The surface covered here is one face of a β-sandwich-like domain: a run of strands carrying aliphatic, aromatic and positively charged side chains, edged by loops that add polar groups and exposed backbone. The target is a DUF4397 domain-containing protein from Bacteroidota, and the binder is a minibinder of 63 residues. Structures and outcomes alike are computed, with no experiment behind them, so whether any of these designs really binds is unknown.

Target sequence: MMKNFLLGIVACTLLLGSCKKDSGSTKSNPKGLSDNSFKIIKPDGSEQTVTISNVSMVTNNEFSYIARFSVGAASTYDRVAVGFSSMPADGEYPVMQPPNGHTSELPAGKAQQNTTFDGVNYFTTTASSGVVTISTVNGKKKVTFENLELSKIGTVVAGGTDLPVGSKITGVIVQP
Starting binder, the first baseline: MEEYRAIVIDEDDLLYYMPLEKAKEDFGLDDLDFDPEKDDLSLDESKLFEVNGLNIEVFKAKV

Predicted complex (target, then binder):
């Protein structure tokens, strides 16, 4: 039996419900990032800021934001993706890897975050490693995340350079 | 312990990551030209395929 840190632990009980129309639900961007940008923070403390060139939404059996960008020569599939099993309400969503590899099978209240950067794929590790926050600003959803750890899972385009082990991502994605 | 896994990127740029045999089943990859015994990838080595408009990376991972 055993293990009692069942997932479920994290309640996404955020109530920002009174914040429609609302200037009152303004959420500051992490660390001075502009909308639709992210930065990679490397273990030596250096940072690389990247502007997102396009955001799209996928609504087939799941709900995902796909934020595309291009760095380096191996950038064909570069993007940051944040996914949910269905359209998320505002709130905080602990990150986990989706069961069986399908975002549609995530529990309610959880998110998946993955990043392809210079052709290399990364997932954010385990539920204890961070959260994604959904807020609404001027009628558009804003997705923010801070210091999510990047864990390499593979390489989709040869010739790219791995991020150093221990690299983290902080970002802001705005609904198109 | 090592196993083959697949990354599948679909036409909407969604990324799926799972054991190779599950990917074959879930995405219908009957045309995937990969033989684990013949191709025998090293760790961190991969092969890329395009099958029915899907982009697939096959690689060996530690479990």
């Amino acid at each position: 039996m055993m293990k009692n840190f069942l997932l479920g632990i994290v309640a996404c009980t955020l109530l920002l419900g009174s914040c429609k129309k609302d200037s009152g639900s303004t959420k500051s961007n992490p660390k001075g990032l502009s909308d639709n940008s992210f930065k990679i923070i490397k273990p030596d403390g250096s940072e690389q800021t990247v502007t997102i060139s396009n955001v799209s939404m996928v609504t087939n059996n799941e709900f995902s934001y796909i934020a595309r960008f291009s760095v380096g020569a191996a950038s064909t599939y570069d993007r940051v993706a944040v996914g949910f099993s269905s359209m998320p309400a505002d709130g905080e969503y602990p990150v986990m890897q989706p069961p069986n590899g399908h975002t549609s099978e995530l529990p309610a209240g959880k998110a998946q975050q993955n990043t392809t950067f210079d052709g290399v794929n990364y997932f954010t590790t385990t539920a204890s490693s961070g959260v994604v926050t959904i807020s609404t600003v001027n009628g558009k959803k804003k997705v923010t995340f801070e210091n999510l750890e990047l864990s390499k899972i593979g390489t989709v385009v040869a010739g790219g350079t791995d991020l150093p082990v221990g690299s983290k991502i902080t970002g802001v994605i705005v609904q198109p | 312990m090592e196993e083959y896994r697949a990354i599948v990127i679909d036409e909407d740029d969604l990324l799926y990551y799972m054991p190779l045999e599950k990917a074959k089943e879930d995405f219908g990859l009957d045309d995937l030209d990969f033989d684990p015994e013949k191709d025998d990838l090293s760790l961190d080595e991969s092969k890329l395929f395009e099958v029915n408009g899907l982009n697939i990376e096959v690689f060996k991972a530690k479990v």

On the target, the strands contribute V58, S64, I66, R68, R79, Q112, N114, T116, N121 and F123, while Y77, H102 and the G154–V157 stretch lie in loops. The binder answers mainly with strands. Its I7, L15, Y17 and F59 sit near target residues N121, F123 and I153; its D13 pairs with target R68; its I9 and N55 meet target Y77; and its Y16, M18 and D26 gather around target H102.

The first mutant carries Y16→H + N55→L, and its modelled interface deteriorates against the baseline. Binder Y16 packs against target H102, while binder N55 hydrogen-bonds to target Y77 and rests on its ring. Neither new side chain settles into a clear position. Leucine cannot replace the hydrogen bond at 55, which may contribute, but the pair leaves the blame undivided. The baseline stays.

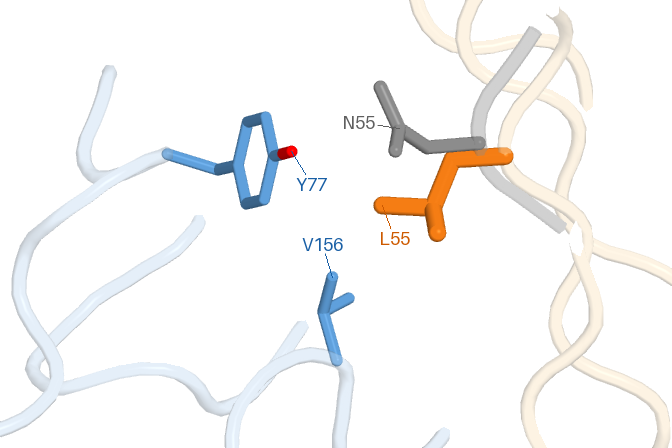
N55→L beside target residues Y77 and V156, with the old side chain in gray, the new one in orange and the target's residues in blue. Each close-up shows one of several predicted models, with close polar atoms joined by dashes; the description keeps to bonds found in a majority of the models.

The next mutant, D13→Y, performs about the same as the baseline in silico. Binder D13, on the second strand, forms a salt bridge with target R68, and its backbone hydrogen-bonds to target R79. Tyrosine keeps the backbone bond, exchanges the salt bridge for a hydrogen bond to R68, and packs on R68, Y77 and R79. The added aromatic contact probably offsets the lost charge pairing. With no gain predicted, D13 is retained.

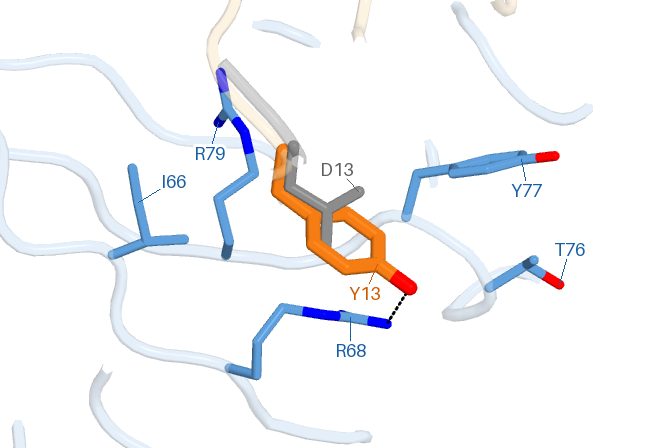
D13→Y among target residues I66, R68, T76, Y77 and R79.

Next comes L14→F, a mutant that underperforms the baseline in silico. Binder L14 packs on target V58 and E62, and the phenylalanine finds no dependable place there. Both side chains are hydrophobic, so the likelier problem is the size or shape of the ring. Leucine stays at 14.

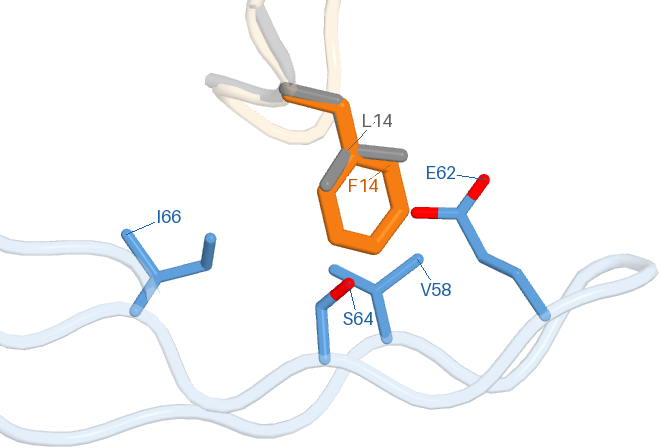
L14→F laid onto the earlier design's pose, near target residues V58, E62, S64 and I66.

At the neighboring position, the mutant is L15→E, and the predicted interface again comes out worse than the baseline's. Binder L15 packs on target R79, N121 and F123, contacts that the glutamate does not convincingly replace. A charged side chain probably pays a price for being placed in a spot that leucine fills with hydrophobic bulk, even with R79 nearby. The baseline is unchanged.

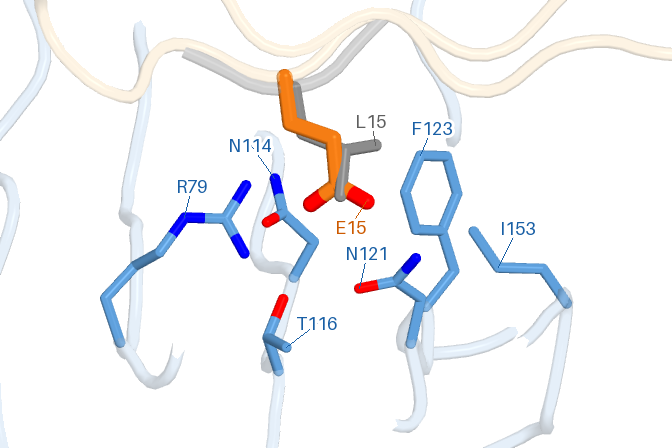
L15→E laid onto the earlier design's pose, with target residues R79, N114, T116, N121, F123 and I153.

In the helix, the D26→E mutant is modelled as roughly equal to the baseline. Binder D26 hydrogen-bonds to target H102; the longer glutamate keeps the negative charge but has no clearly defined contact. The prediction therefore seems not to depend heavily on that one bond. The baseline keeps its aspartate.

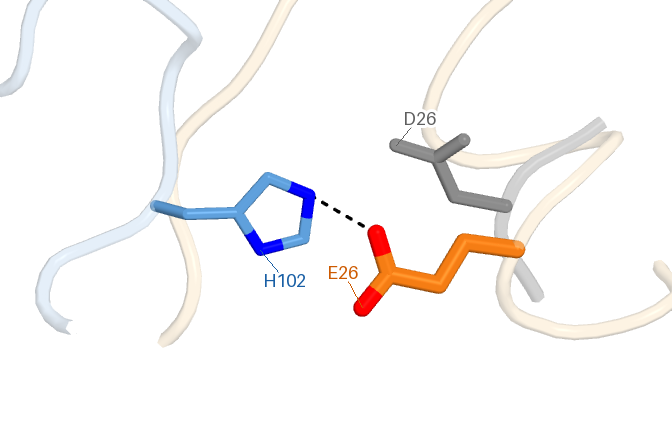
D26→E facing target residue H102.

Two replacements arrive together in the Y17→E + K22→E mutant, whose modelled interface deteriorates. Binder Y17 packs on target F123 and I153, and binder K22, in the helix, lies against target N100. Both glutamates are left without a reliable placement. Losing an aromatic side chain beside F123 and I153 is a plausible cost, but K22 changes too, and nothing here separates the two. Both original residues remain.

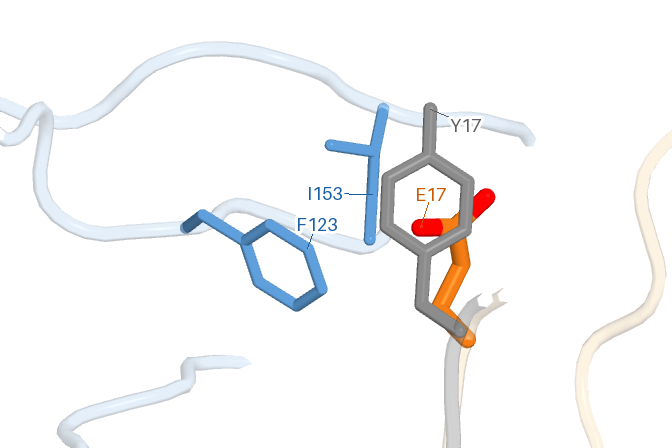
Y17→E near target residues F123 and I153.

Position 55 returns in the N55→H mutant, which outperforms the baseline in silico. Binder N55 already hydrogen-bonds to target Y77 and packs on it. Histidine preserves both contacts, adds packing on target V156, and its side chain hydrogen-bonds to that residue's backbone. A side chain that is both aromatic and polar probably suits this mixed spot. The improvement is plain rather than large, and H55 joins the baseline.

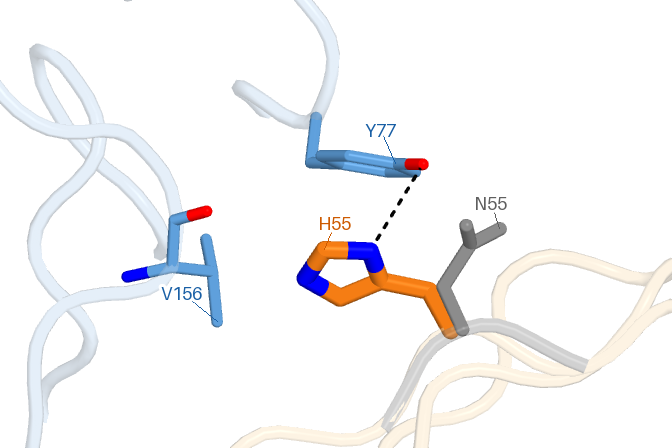
N55→H beside target residues Y77 and V156.

On this new baseline, the D13→E mutant is predicted to be worse. The charge is the same as aspartate's, yet the salt bridge with target R68 is no longer confidently formed, nor is the backbone hydrogen bond to target R79. The extra length of glutamate is the likely difficulty, since negative charge alone evidently does not secure the position. D13 stays.

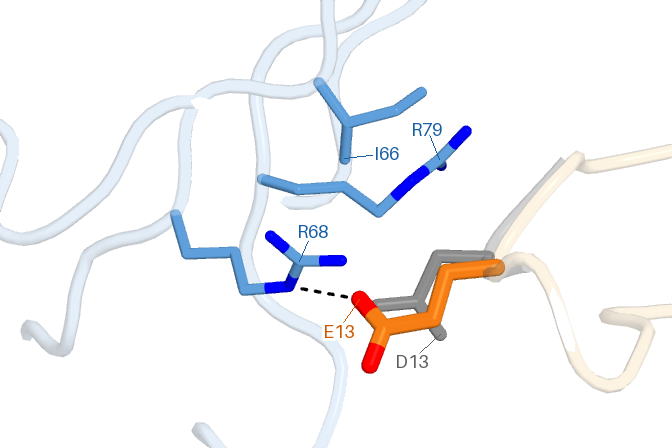
D13→E near target residues I66, R68 and R79.

The F59→T mutant, altered on the binder's fourth strand, also underperforms the baseline in silico. F59 only grazes target I153, and the threonine has no settled contact at all. Threonine is smaller and more polar, so lost hydrophobic bulk may matter, although such a slender contact explains the result only in part. The phenylalanine is kept.

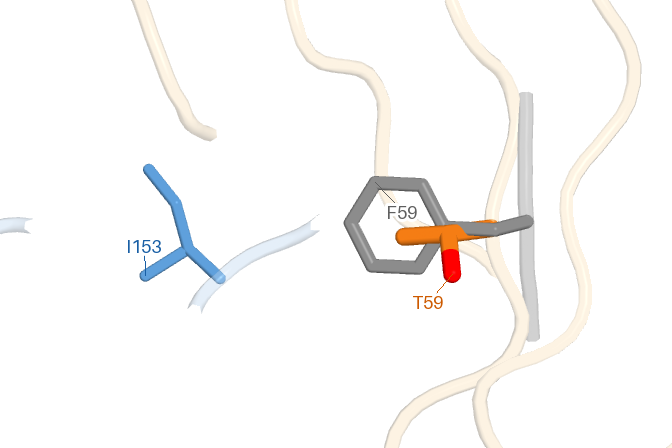
F59→T near target residue I153.

With E50→F, on the third strand, the mutant's modelled interface is worse than the baseline's. Binder E50 hydrogen-bonds to target Y77. Phenylalanine has no side-chain group able to make that bond, and its ring does not find a convincing alternative against the tyrosine. Losing the polar partner is the probable reason. The glutamate remains.

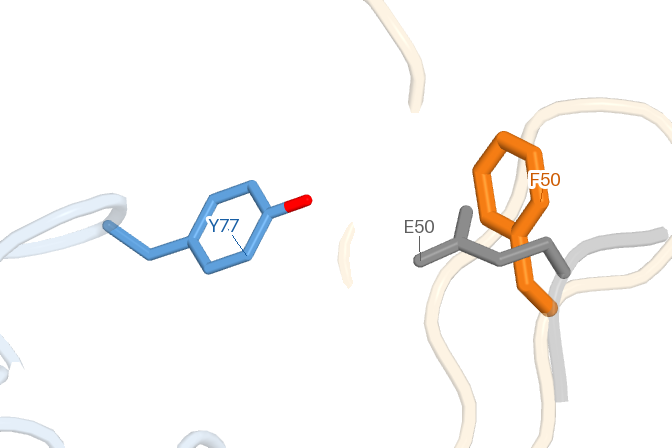
E50→F facing target residue Y77.

Position 15 is revisited with L15→N, and this mutant falls far below the baseline in silico. Leucine's packing on target R79, N121 and F123 is again not reliably replaced, this time by a side chain that is polar but uncharged. Taken with the glutamate mutant, this suggests that the spot needs hydrophobic bulk and that avoiding charge is not enough. L15 stands.

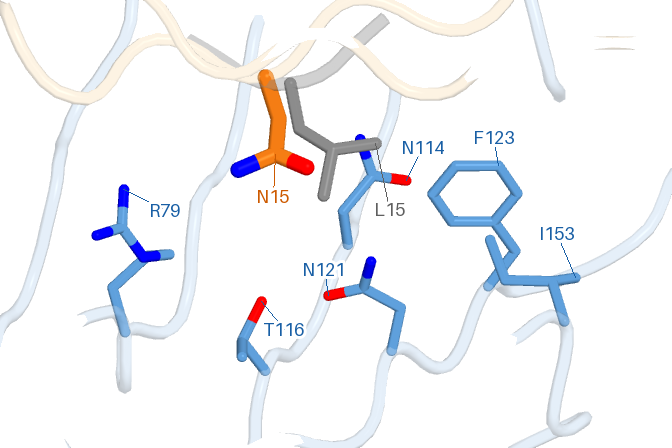
L15→N among target residues R79, N114, T116, N121, F123 and I153.

The D13→E + Y17→H mutant has a far worse predicted interface than the baseline. The salt bridge from binder D13 to target R68 is lost from confident view, as is the packing of binder Y17 on target F123 and I153. D13→E alone, on this same baseline, gives a smaller drop, so Y17→H probably adds harm of its own, though it is never tried singly. Neither replacement is carried forward.

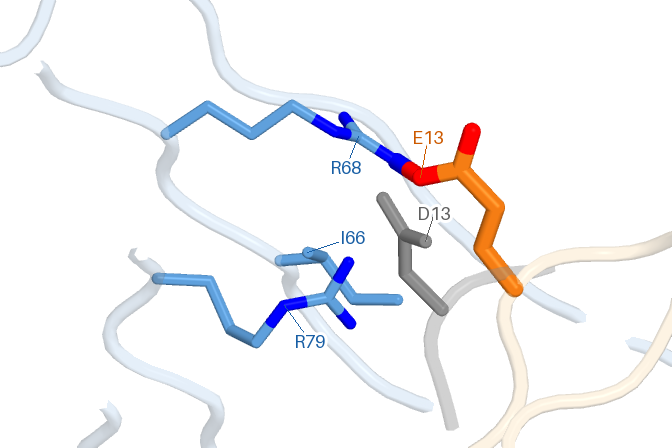
D13→E near target residues I66, R68 and R79.

In the M18→E mutant, the modelled interface deteriorates relative to the baseline. Binder M18 packs on target G101 and H102. Glutamate stays against H102 and gains a hydrogen bond to it, but gives up G101. The contacts do not fully explain the loss; perhaps the new bond fails to repay the exchange of a hydrophobic side chain for a charged one. Methionine is retained.

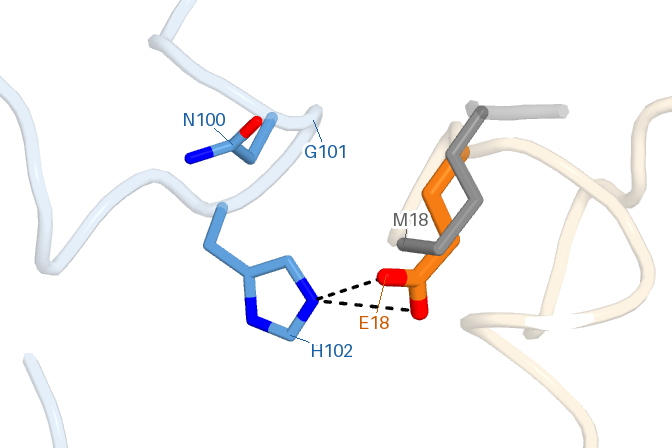
M18→E near target residues N100, G101 and H102.

On the first strand, the R5→Y + I9→Q mutant outperforms the baseline by a wide margin in silico. Position 5 has no steady target contact before or after. Binder I9 packs on target Y77 and V156; Q9 keeps Y77, and its side chain hydrogen-bonds to that residue's backbone. Elsewhere, the backbone of binder D12 gains a hydrogen bond to target R68, L14 reaches I66 and L15 reaches N114, while H55 loses its hydrogen bond to Y77. The polar fit of glutamine is a reasonable explanation, but the pair shares the credit. Both replacements enter the baseline.

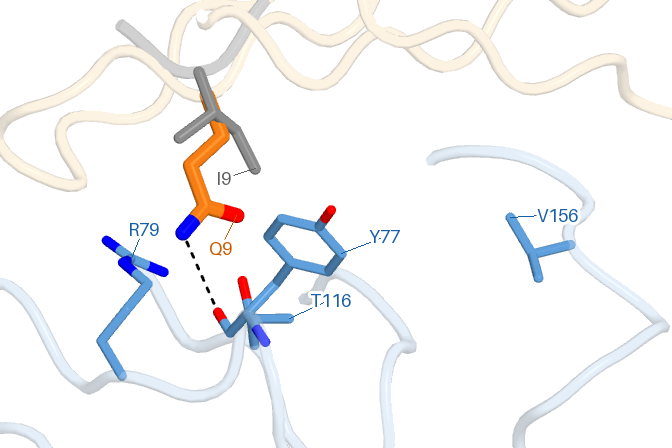
I9→Q near target residues Y77, R79, T116 and V156.

The Q9→M mutant keeps Y5 and is predicted to be far worse than this baseline. Methionine packs on target Y77, R79 and V156, a wider spread than glutamine's, but the side-chain hydrogen bond to the Y77 backbone disappears. So does the bond from the backbone of binder D12 to target R68, although H55 regains its bond to Y77. Polarity at position 9 therefore appears to be worth more than extra hydrophobic contact. Q9 stays.

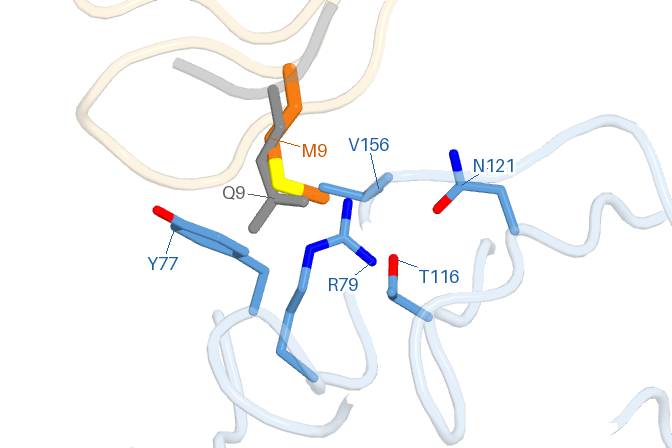
Q9→M near target residues Y77, R79, T116, N121 and V156.

The E57→I mutant likewise falls far short of the baseline in silico. Binder E57 packs on target G154, and its side chain hydrogen-bonds to the backbone of T155 and V156. Isoleucine cannot make those bonds and has no well-defined position of its own. Losing them is the likely cause, and the glutamate is kept.

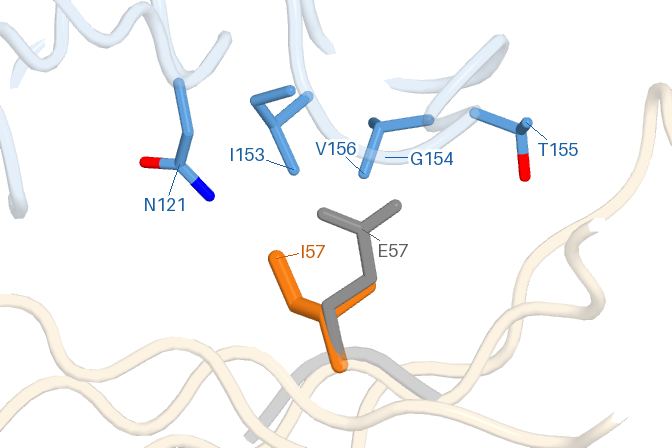
E57→I laid onto the earlier design's pose, with target residues N121, I153, G154, T155 and V156.

The overall best is therefore the design carrying N55→H, R5→Y and I9→Q, whose predicted interface is far better than the starting one.

Final binder: MEEYYAIVQDEDDLLYYMPLEKAKEDFGLDDLDFDPEKDDLSLDESKLFEVNGLHIEVFKAKV

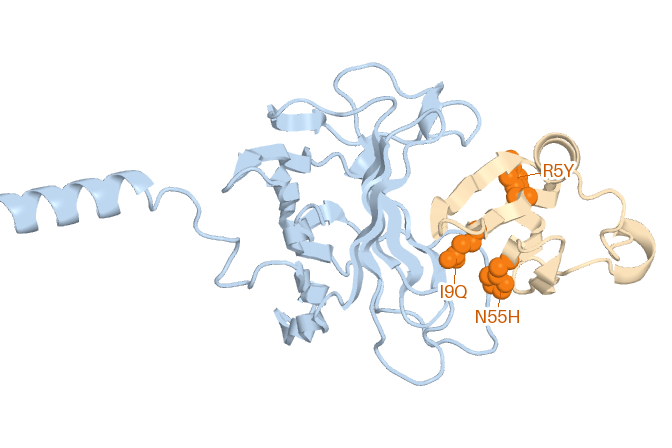
The whole final complex, with the target in pale blue, the binder in pale orange and the side chains that differ from the start as orange spheres.

For this target, the predictions favor a hydrophobic core with carefully placed polar contacts around it. Leucine suits binder position 15, against target R79, N121 and F123, where both polar replacements fail. Leucine also suits 14, where phenylalanine does worse. At 13, aspartate opposite target R68 works and tyrosine roughly matches it, but glutamate should be avoided.

Around target Y77, the predictions favor polar side chains: glutamine at 9, histidine at 55 and glutamate at 50. The case for Q9 rests on its gain alongside Y5 and on the large loss when methionine replaces it; what Y5 itself contributes remains open. Glutamate at 57 is favored for reaching the exposed backbone of the target's T155 and V156, and a hydrophobic replacement there is best avoided.

Near target H102, methionine at 18 is preferred to glutamate, while 26 accepts either acidic residue. Phenylalanine at 59 is worth keeping despite its slight contact. Tyrosine at 17 looks valuable beside target F123 and I153, but it is only ever changed in company, as are Y16 and K22, so advice on those three is more tentative.